Designing a minibinder against a cupin type-2 domain protein

The starting design is a 75-residue helical minibinder that lays its first and third helices against the strands and neighbouring loops of its target, a cupin type-2 domain-containing protein from Micromonosporaceae. All structures and binding outcomes described here come from computation, and none has been measured.

Target sequence: MRIMTYPVEQGRDITDFGSSGVKFCPLTRIGRGGVAVMHVAAGGEIGRHPATVDQLFVVVAGRGSVCGHDGVWEPIATGKAAFWAAGEEHTTRADEPLVAVVIEVSQETVANHPAS

Starting binder sequence: SSEDEGLSPEERFQRKIEAVIEVLLEFLIELMREGAFSKATSARVERLARRYEEAKGQPAEELMKFLQETVKILQ

The two are predicted to dock like this:
Amino acid sequence: MRIMTYPVEQGRDITDFGSSGVKFCPLTRIGRGGVAVMHVAAGGEIGRHPATVDQLFVVVAGRGSVCGHDGVWEPIATGKAAFWAAGEEHTTRADEPLVAVVIEVSQETVANHPAS
Amino acid sequence: SSEDEGLSPEERFQRKIEAVIEVLLEFLIELMREGAFSKATSARVERLARRYEEAKGQPAEELMKFLQETVKILQ
């Protein structure tokens, strides 16, 4: 087993969209995407917002609830993951301290206004 | 609406899922090379990487099954 320490205090606080208790810890950029860790404190929330890029939200510790565009809350915990397409509005709430690995696919589709 | 590239909405979704799988597999392979996994988990990662060669280009439904299997490495 490898030990990789990425202290929560070194993560960026996310306060956008009314978020509370959220830290974002970039890990790496790989290929056309990136991998990060999100920490959501117990009772914390990643406020509702549209996904900037396609993302997979893989819960590796804790539990909470998520919803996507339809506003229907679904439980999420270790053993589950949520996929949100770019532009899809979504929200995350943590019941316990929640840790997720986030895989994002970087692309320029939102900036494809250039003459082509 | 449709794109001039000839991709249907289903084909565009297929491409999105492929991109996610590829980033995830690249990450898992990097962790494996850093010694983060047991031998059993490393063998699973290697099998998934080889199987992806055959899964790429498949319909989104098949790619979603592959993604779900691959995500379990992290869980």
């Amino acid at each position: 087993m490898r030990i990789m320490t990425y202290p929560v205090e070194q993560g960026r606080d996310i306060t956008d969209f009314g978020s509370s208790g959220v830290k974002f810890c970039p890990l790496t950029r790989i290929g056309r995407g990136g991998v990060a860790v999100m920490h959501v404190a117990a009772g914390g929330e990643i406020g509702r917002h549209p996904a900037t890029v396609d993302q997979l939200f893989v819960v590796v510790a804790g539990r909470g609830s998520v919803c996507g565009h339809d506003g229907v809350w679904e439980p999420i915990a270790t053993g589950k993951a949520a996929f949100w397409a770019a532009g899809e509005e979504h929200t995350t709430r943590a019941d316990e301290p929640l840790v997720a690995v986030v895989i994002e696919v970087s692309q320029e589709t939102v900036a494809n206004h250039p003459a082509s | 609406s449709s794109e001039d590239e000839g991709l249907s909405p289903e084909e565009r979704f297929q491409r999105k899922i492929e991109a996610v799988i590829e980033v995830l597999l690249e990450f898992l392979i990097e962790l494996m090379r850093e010694g983060a996994f047991s031998k059993a988990t490393s063998a699973r990662v290697e099998r998934l990487a080889r199987r992806y060669e055959e899964a790429k280009g498949q319909p989104a439904e098949e790619l979603m099954k592959f993604l779900q299997e691959t995500v379990k490495i992290l869980q």

Along helix 1, the binder's F13 and I17 rest on target F83, V20 on L56 and V105, V23 on G33 and I103, L24 on I103, and F27 on T28, I30 and V35. Beside this mostly hydrophobic stripe, binder K16 forms a salt bridge with target D54, and binder E22 another with target R32. From helix 3, the binder's L67, V71 and L74 cover target L56, V58 and V101.

Each trial makes one or more substitutions in the binder and is compared with the baseline, the best design up to that point. Residue numbers follow each chain separately, so the same number can occur in both.

Trial 1 makes the substitution L67->V in helix 3, and predicted binding is much stronger. Valine touches target L56 just as leucine does, but the binder shifts as a whole. Its K16 gains target F83, its V20 gains I103 and its E26 forms a salt bridge with R32, while its L74 leaves V101 and its Q75 leaves V58 and G79. The shorter side chain probably lets the helices settle into a better fit. V67 enters the baseline.

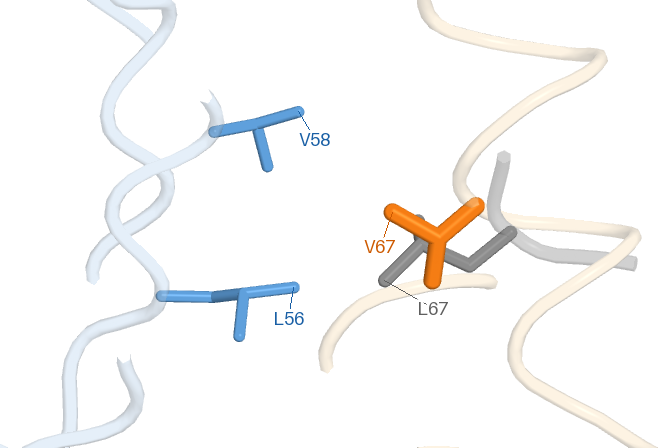
L67->V beside target L56 and V58, with the old binder laid onto the new pose, the old side chain in gray, the new one in orange and target residues in blue. Throughout, dashed lines are the polar contacts of just the one model drawn; the text counts only contacts that most of the models share.

Trial 2 tries K16->R in helix 1, which ranks far lower. Arginine keeps lysine's salt bridge to target D54 and its contact with F83, and even adds a hydrogen bond to Q107. These contacts do not explain the drop, though the bulkier charged tip may fit less comfortably. K16 stays.

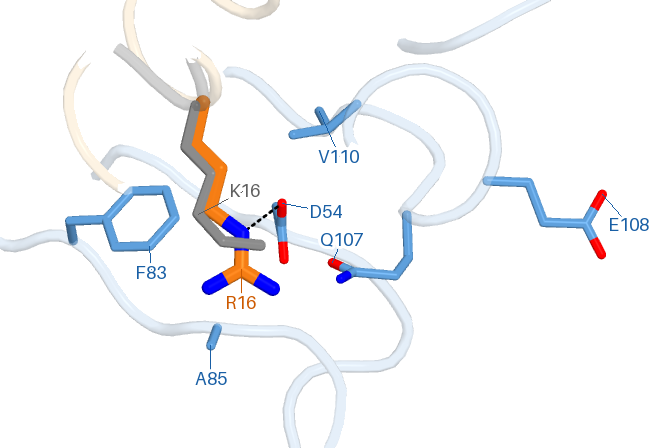
K16->R with target D54, F83, Q107 and E108.

In trial 3, F27->M is predicted to bind worse. Methionine still reaches target T28 and V35 but misses target L27, which the ring touches. A flexible, unbranched chain may fill this hydrophobic patch less firmly, and the baseline is unchanged.

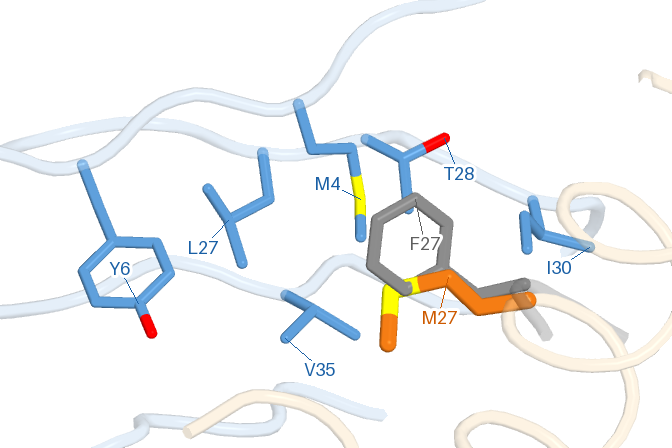
F27->M among target L27, T28, I30 and V35.

Trial 4 puts F27->E at the same position and is predicted to impair binding severely. The variant has no reliable placement on the target. Glutamate would bring a charge against target L27 and V35, where it would likely lose its water without finding a partner. It is discarded.

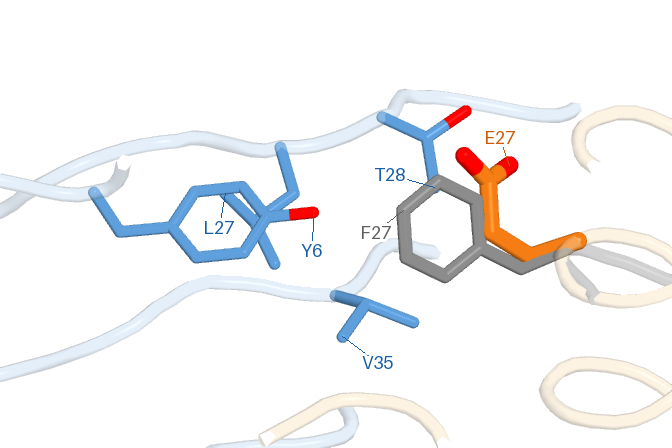
F27->E near target L27, T28 and V35, with the variant laid onto the earlier design's pose.

With K16->Y in trial 5, predicted binding is much weaker, and the complex cannot be modelled with confidence. Tyrosine cannot form lysine's salt bridge with target D54. Since arginine keeps that bridge and also fares badly, the position appears to need a slim side chain as well as a positive charge. Lysine is retained.

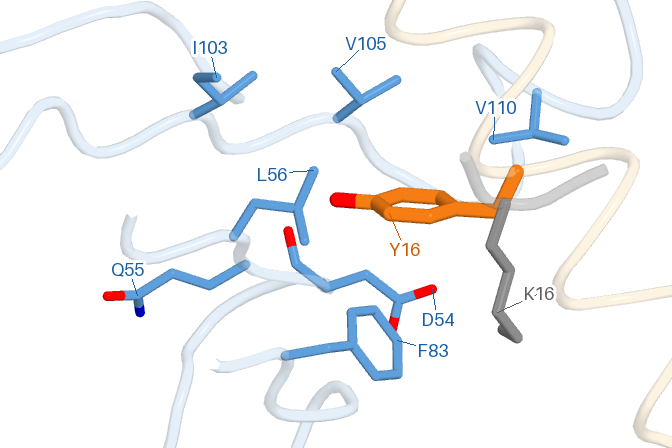
K16->Y with target D54, Q55, L56 and F83.

Trial 6, R12->N, ranks about level with the baseline. Neither side chain at this helix 1 position makes steady contact with the target, which probably explains why removing the charge matters so little. The substitution is not kept.

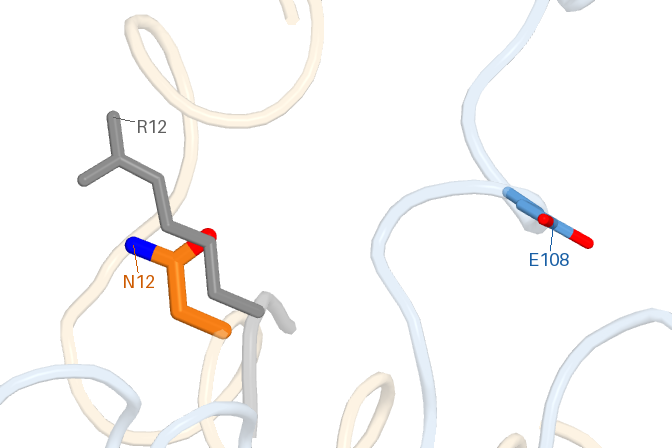
R12->N with target E108.

Trial 7 introduces Q68->F in helix 3 and is predicted to improve binding. Glutamine only grazes target G79, whereas phenylalanine lies across V58, G79, K80 and A81. Glycine and alanine leave room for a flat ring to approach the strand, and the newly covered surface is the likely source of the gain. Binder M64 also reaches target L56, although binder E26 loses its salt bridge with R32. F68 is carried forward.

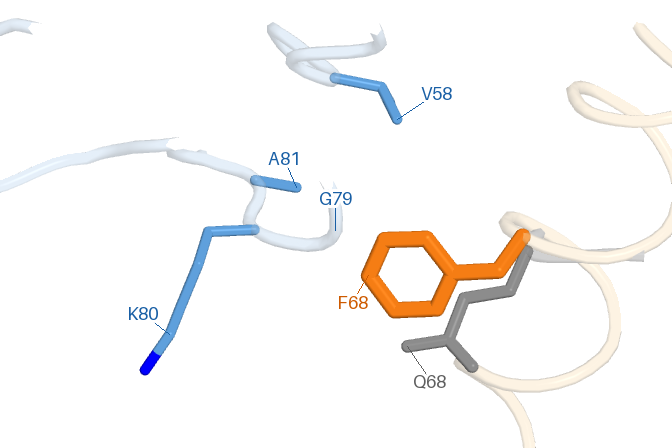
Q68->F against target V58, G79, K80 and A81.

Trial 8 combines D4->H, F27->V and Q75->Y, and the design ranks higher. Position 4, in the binder's opening loop, has no steady contact before or after. V27 holds target T28, I30 and V35 but gives up target L27, and the terminal Y75 adds V99 to the contact with V60. Nearby, binder V23 gains target R32 and G34, and binder E22 bridges to R32, as if the smaller residue at 27 lets helix 1 sit closer. Losing target L27 is evidently tolerable here, so that loss may not account for the methionine result. No single substitution can be credited, and all three join the baseline.

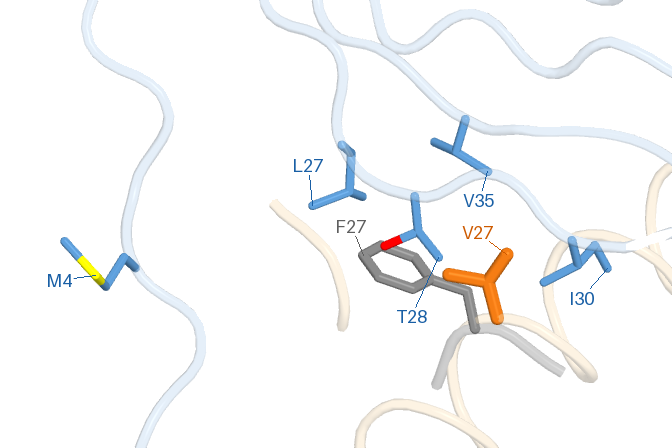
F27->V among target L27, T28, I30 and V35.

In trial 9, H4->D, V27->F and F68->N together are predicted to bind far worse. Position 4 still has no steady contact. F27 regains target L27, while binder V23 loses R32 and G34. The small, polar N68 abandons the patch of target V58, G79 and K80. The first two substitutions merely restore residues of an earlier baseline, which makes the lost ring at 68 the main suspect, although it is not isolated. None is kept.

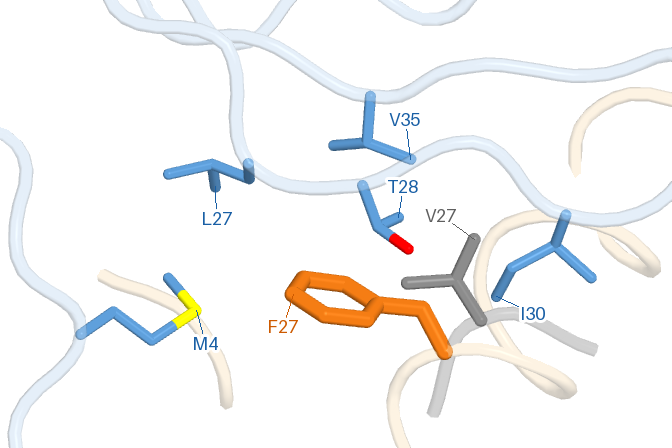
V27->F among target L27, T28, I30 and V35.

Trial 10 tests M32->R in helix 1, and predicted binding is essentially unchanged. Neither side chain engages the target. A hydrogen bond appears between the backbone of binder G35 and target R2, with no evident benefit, and the baseline stands.

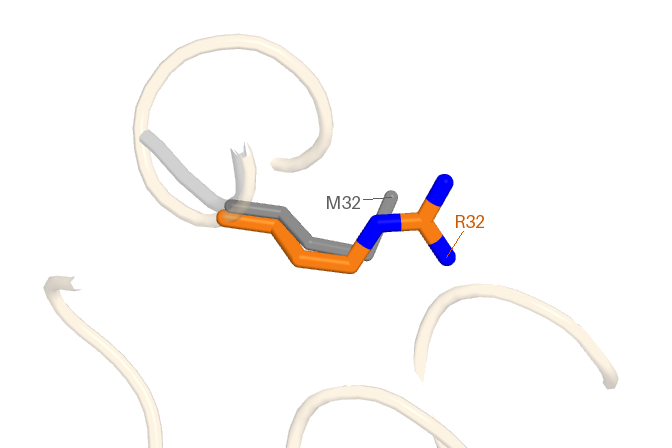
M32->R, with no target residue close enough to be drawn.

Trial 11 makes V20->L, M32->R, L48->K and Y75->Q, and predicted binding is stronger. Where valine touches target L56, I103 and V105, the longer L20 also reaches Q55, F83 and E104. Binder positions 32 and 48, the latter in helix 2, stay off the target. Q75 trades tyrosine's packing on V60 and V99 for a hydrogen bond to the V60 backbone. The pose shifts, bringing binder V23 onto target I30, L24 onto V35, and V27 onto L27 and off T28. Fuller packing at position 20 is a plausible cause, but only M32->R has been tried alone, without effect. All four substitutions pass into the baseline.

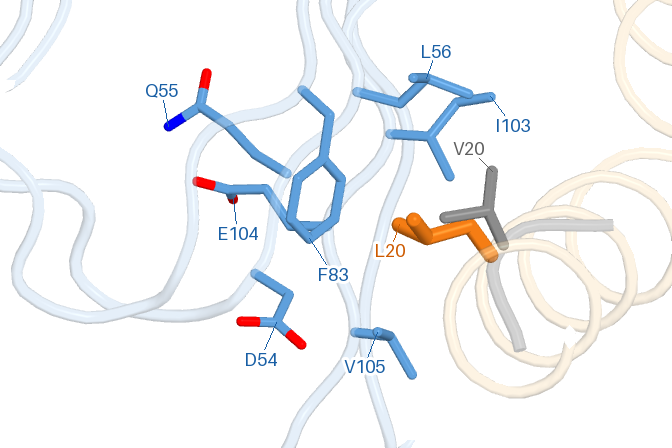
V20->L with target Q55, L56, F83, I103, E104 and V105.

In trial 12, L31->V leaves the ranking about where it is. Both side chains touch target L27, and binder V27 picks up target G34. This spot toward the end of helix 1 seems content with either size of aliphatic residue. L31 remains.

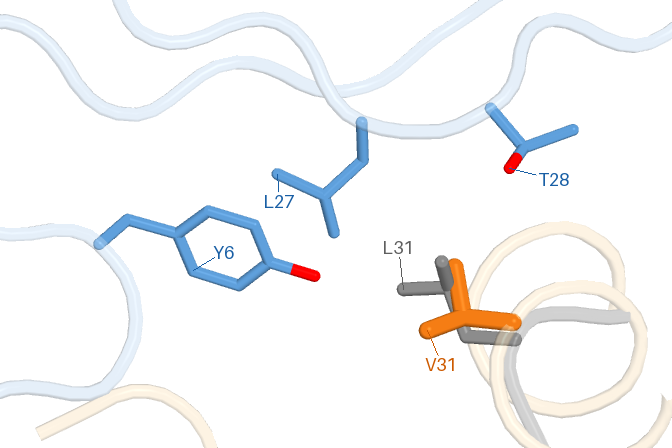
L31->V beside target Y6, L27 and T28.

Trial 13, E3->L, makes no appreciable difference to predicted binding. In the binder's opening loop, neither glutamate nor leucine holds a steady contact, so the added hydrophobic group apparently finds nothing to cover. It is not adopted.

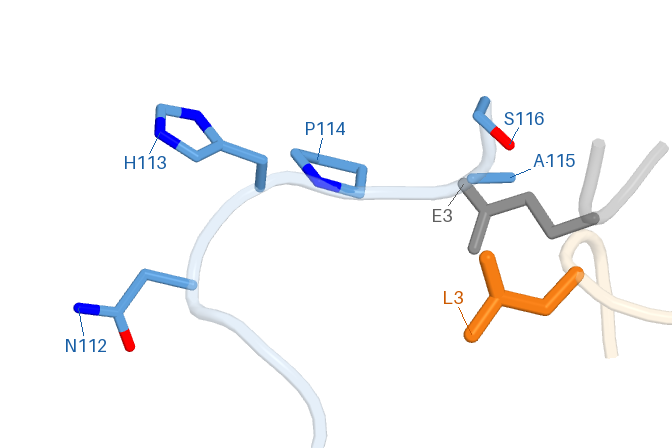
E3->L near target N112, H113, P114, A115 and S116.

For L20->I in trial 14, the predicted binding matches the baseline closely. Isoleucine keeps target Q55, L56, I103 and V105 but lets go of F83 and E104, and binder V67 loses V58. Those particular contacts therefore look dispensable, and hydrophobic volume at position 20 may count for more than exact shape. The baseline keeps leucine.

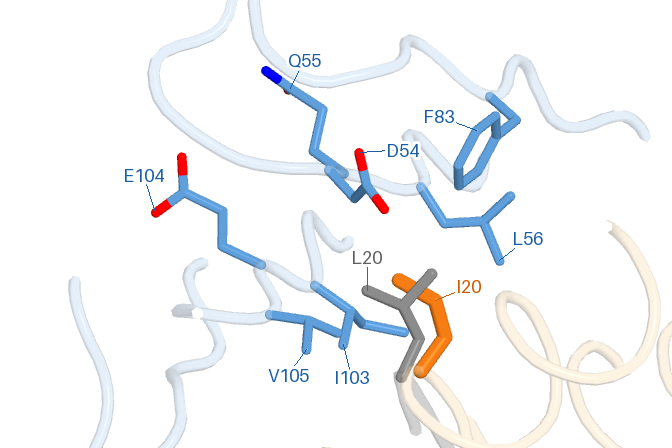
L20->I with target Q55, L56, F83, I103 and V105.

Trial 15 brings together F13->H, V23->R, F68->Y and K72->R, and it ranks lower. H13 stays on target F83, and position 72 has no steady contact in either form. V23 nestles among target I30, R32, G33, G34, I103 and V105, whereas R23 offers only a hydrogen bond to the G33 backbone, and binder E22 loses its salt bridge with R32. Y68 retains just G79 of the patch that phenylalanine covers. Lost packing at 23 and 68 probably contributes, in unknown proportions, and the set is dropped.

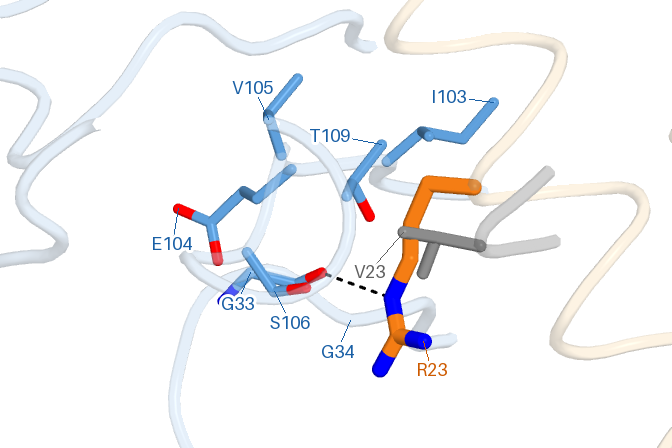
V23->R with target G33, G34, I103 and V105.

Trial 16, with V27->A, F68->L and L74->A, is predicted to impair binding greatly. A27 keeps target V35 but loses L27 and I30. L68 touches only G79, and A74 no longer reaches Y6, L27 or V101. Binder E34 also comes away from target T28. Each substitution removes hydrophobic bulk, so the likely cause is thinner packing along both helices, with no one position singled out. The baseline is unaffected.

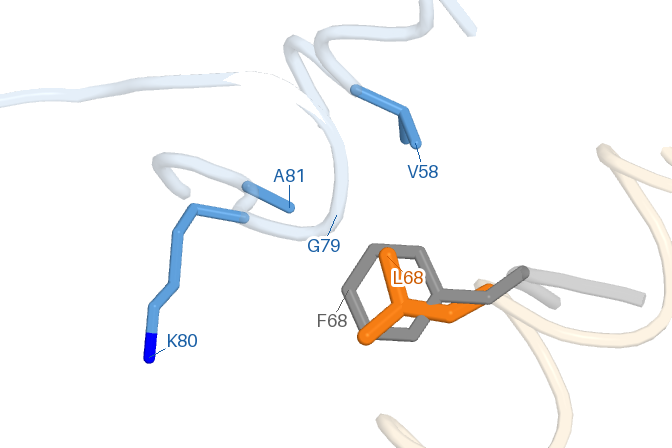
F68->L against target V58, G79, K80 and A81.

In trial 17, E3->K, V27->L, E30->V and M64->Q give much weaker predicted binding. Position 3 remains free of the target. Leucine at binder position 27 keeps target I30 and V35 but exchanges target L27 for T28. Binder V30 only brushes target I30, where glutamate rests on T28, and Q64 gives up methionine's contact with L56. Binder V23, L24 and L31 also lose contacts, suggesting that helix 1 is less well seated, though the responsible substitution is unclear. None is carried forward.

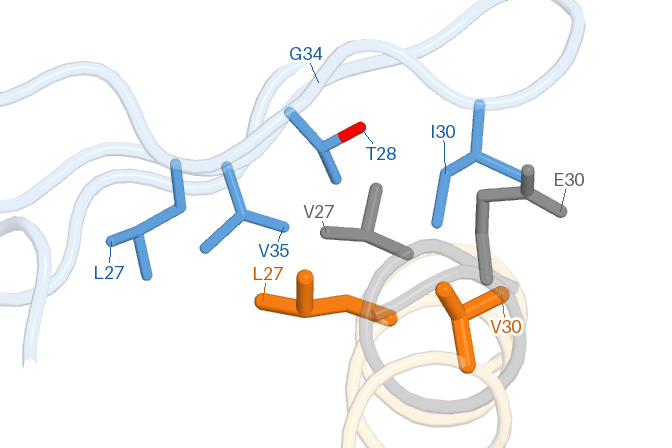
V27->L and E30->V with target L27, T28, I30, G34 and V35.

Trial 18 applies L24->P, V27->N, L31->D and I73->A, and the variant ranks far lower, with no dependable pose. In the baseline, binder L24, V27 and L31 together cover target L27, I30, V35 and I103, while binder I73 hardly reaches T5. Proline tends to break a helix, and asparagine and aspartate would put polar groups on a hydrophobic face. Either effect could undo the interface, and the substitutions are discarded.

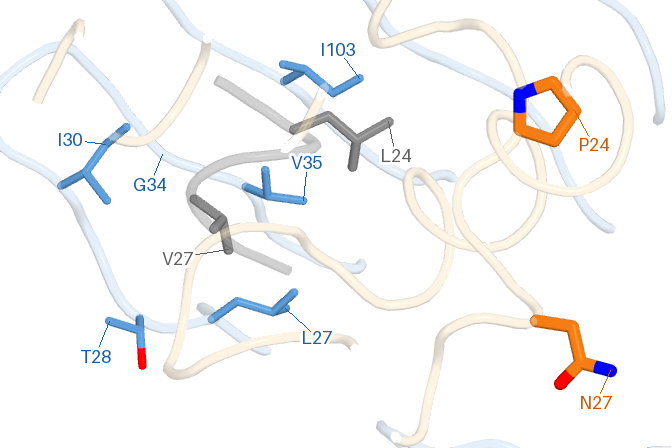
V27->N and L24->P near target L27, I30, V35 and I103, with the variant laid onto the earlier design's pose.

The best design overall is the one from trial 11. It ranks far higher than the start and has a confidently predicted interface. It carries D4->H, V20->L, F27->V, M32->R, L48->K, L67->V and Q68->F, with position 75 back at glutamine. In this final model, binder H4 also forms a hydrogen bond with target H113.

Final binder sequence: SSEHEGLSPEERFQRKIEALIEVLLEVLIELRREGAFSKATSARVERKARRYEEAKGQPAEELMKFVFETVKILQ

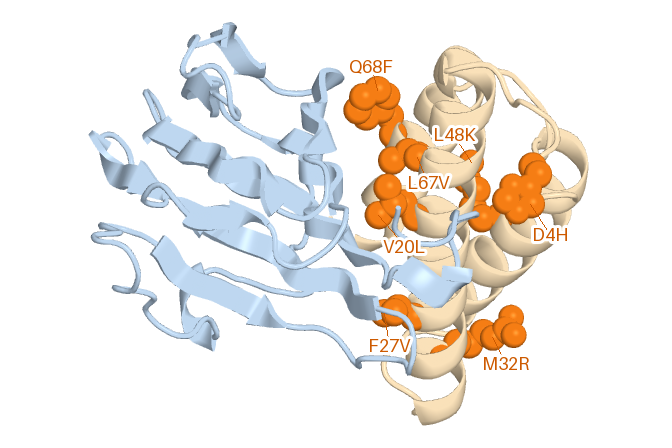
The whole final complex, with the target in pale blue, the binder in pale orange and side chains that differ from the start as orange spheres.

For this target, the predictions favor two helices presenting a continuous hydrophobic face. On helix 1, that means leucine or isoleucine at 20 against target L56, I103 and V105, a compact nonpolar residue at 23 over G33 and G34, and hydrophobic residues at 24, 27 and 31 toward V35, I30 and L27. Valine serves at 27, though it is only tested in combination. On helix 3, the clearest preferences are valine at 67 beside target L56 and phenylalanine at 68 across V58 and G79 to A81, with V71 and L74 continuing the face toward V101. At the rim, the predictions favor lysine at 16 for target D54. Binder E22 and E26 pair with target R32, but their worth is untested.

The predictions argue against arginine or tyrosine at 16 and methionine or glutamate at 27. On the less certain evidence of combined substitutions, they also discourage arginine at 23, replacing the phenylalanine at 68, trimming packed side chains to alanine, and placing proline or polar residues in the hydrophobic stripe of helix 1. Binder positions 3, 12 and 32, whose side chains stay clear of the target, make little predicted difference in the substitutions tried alone.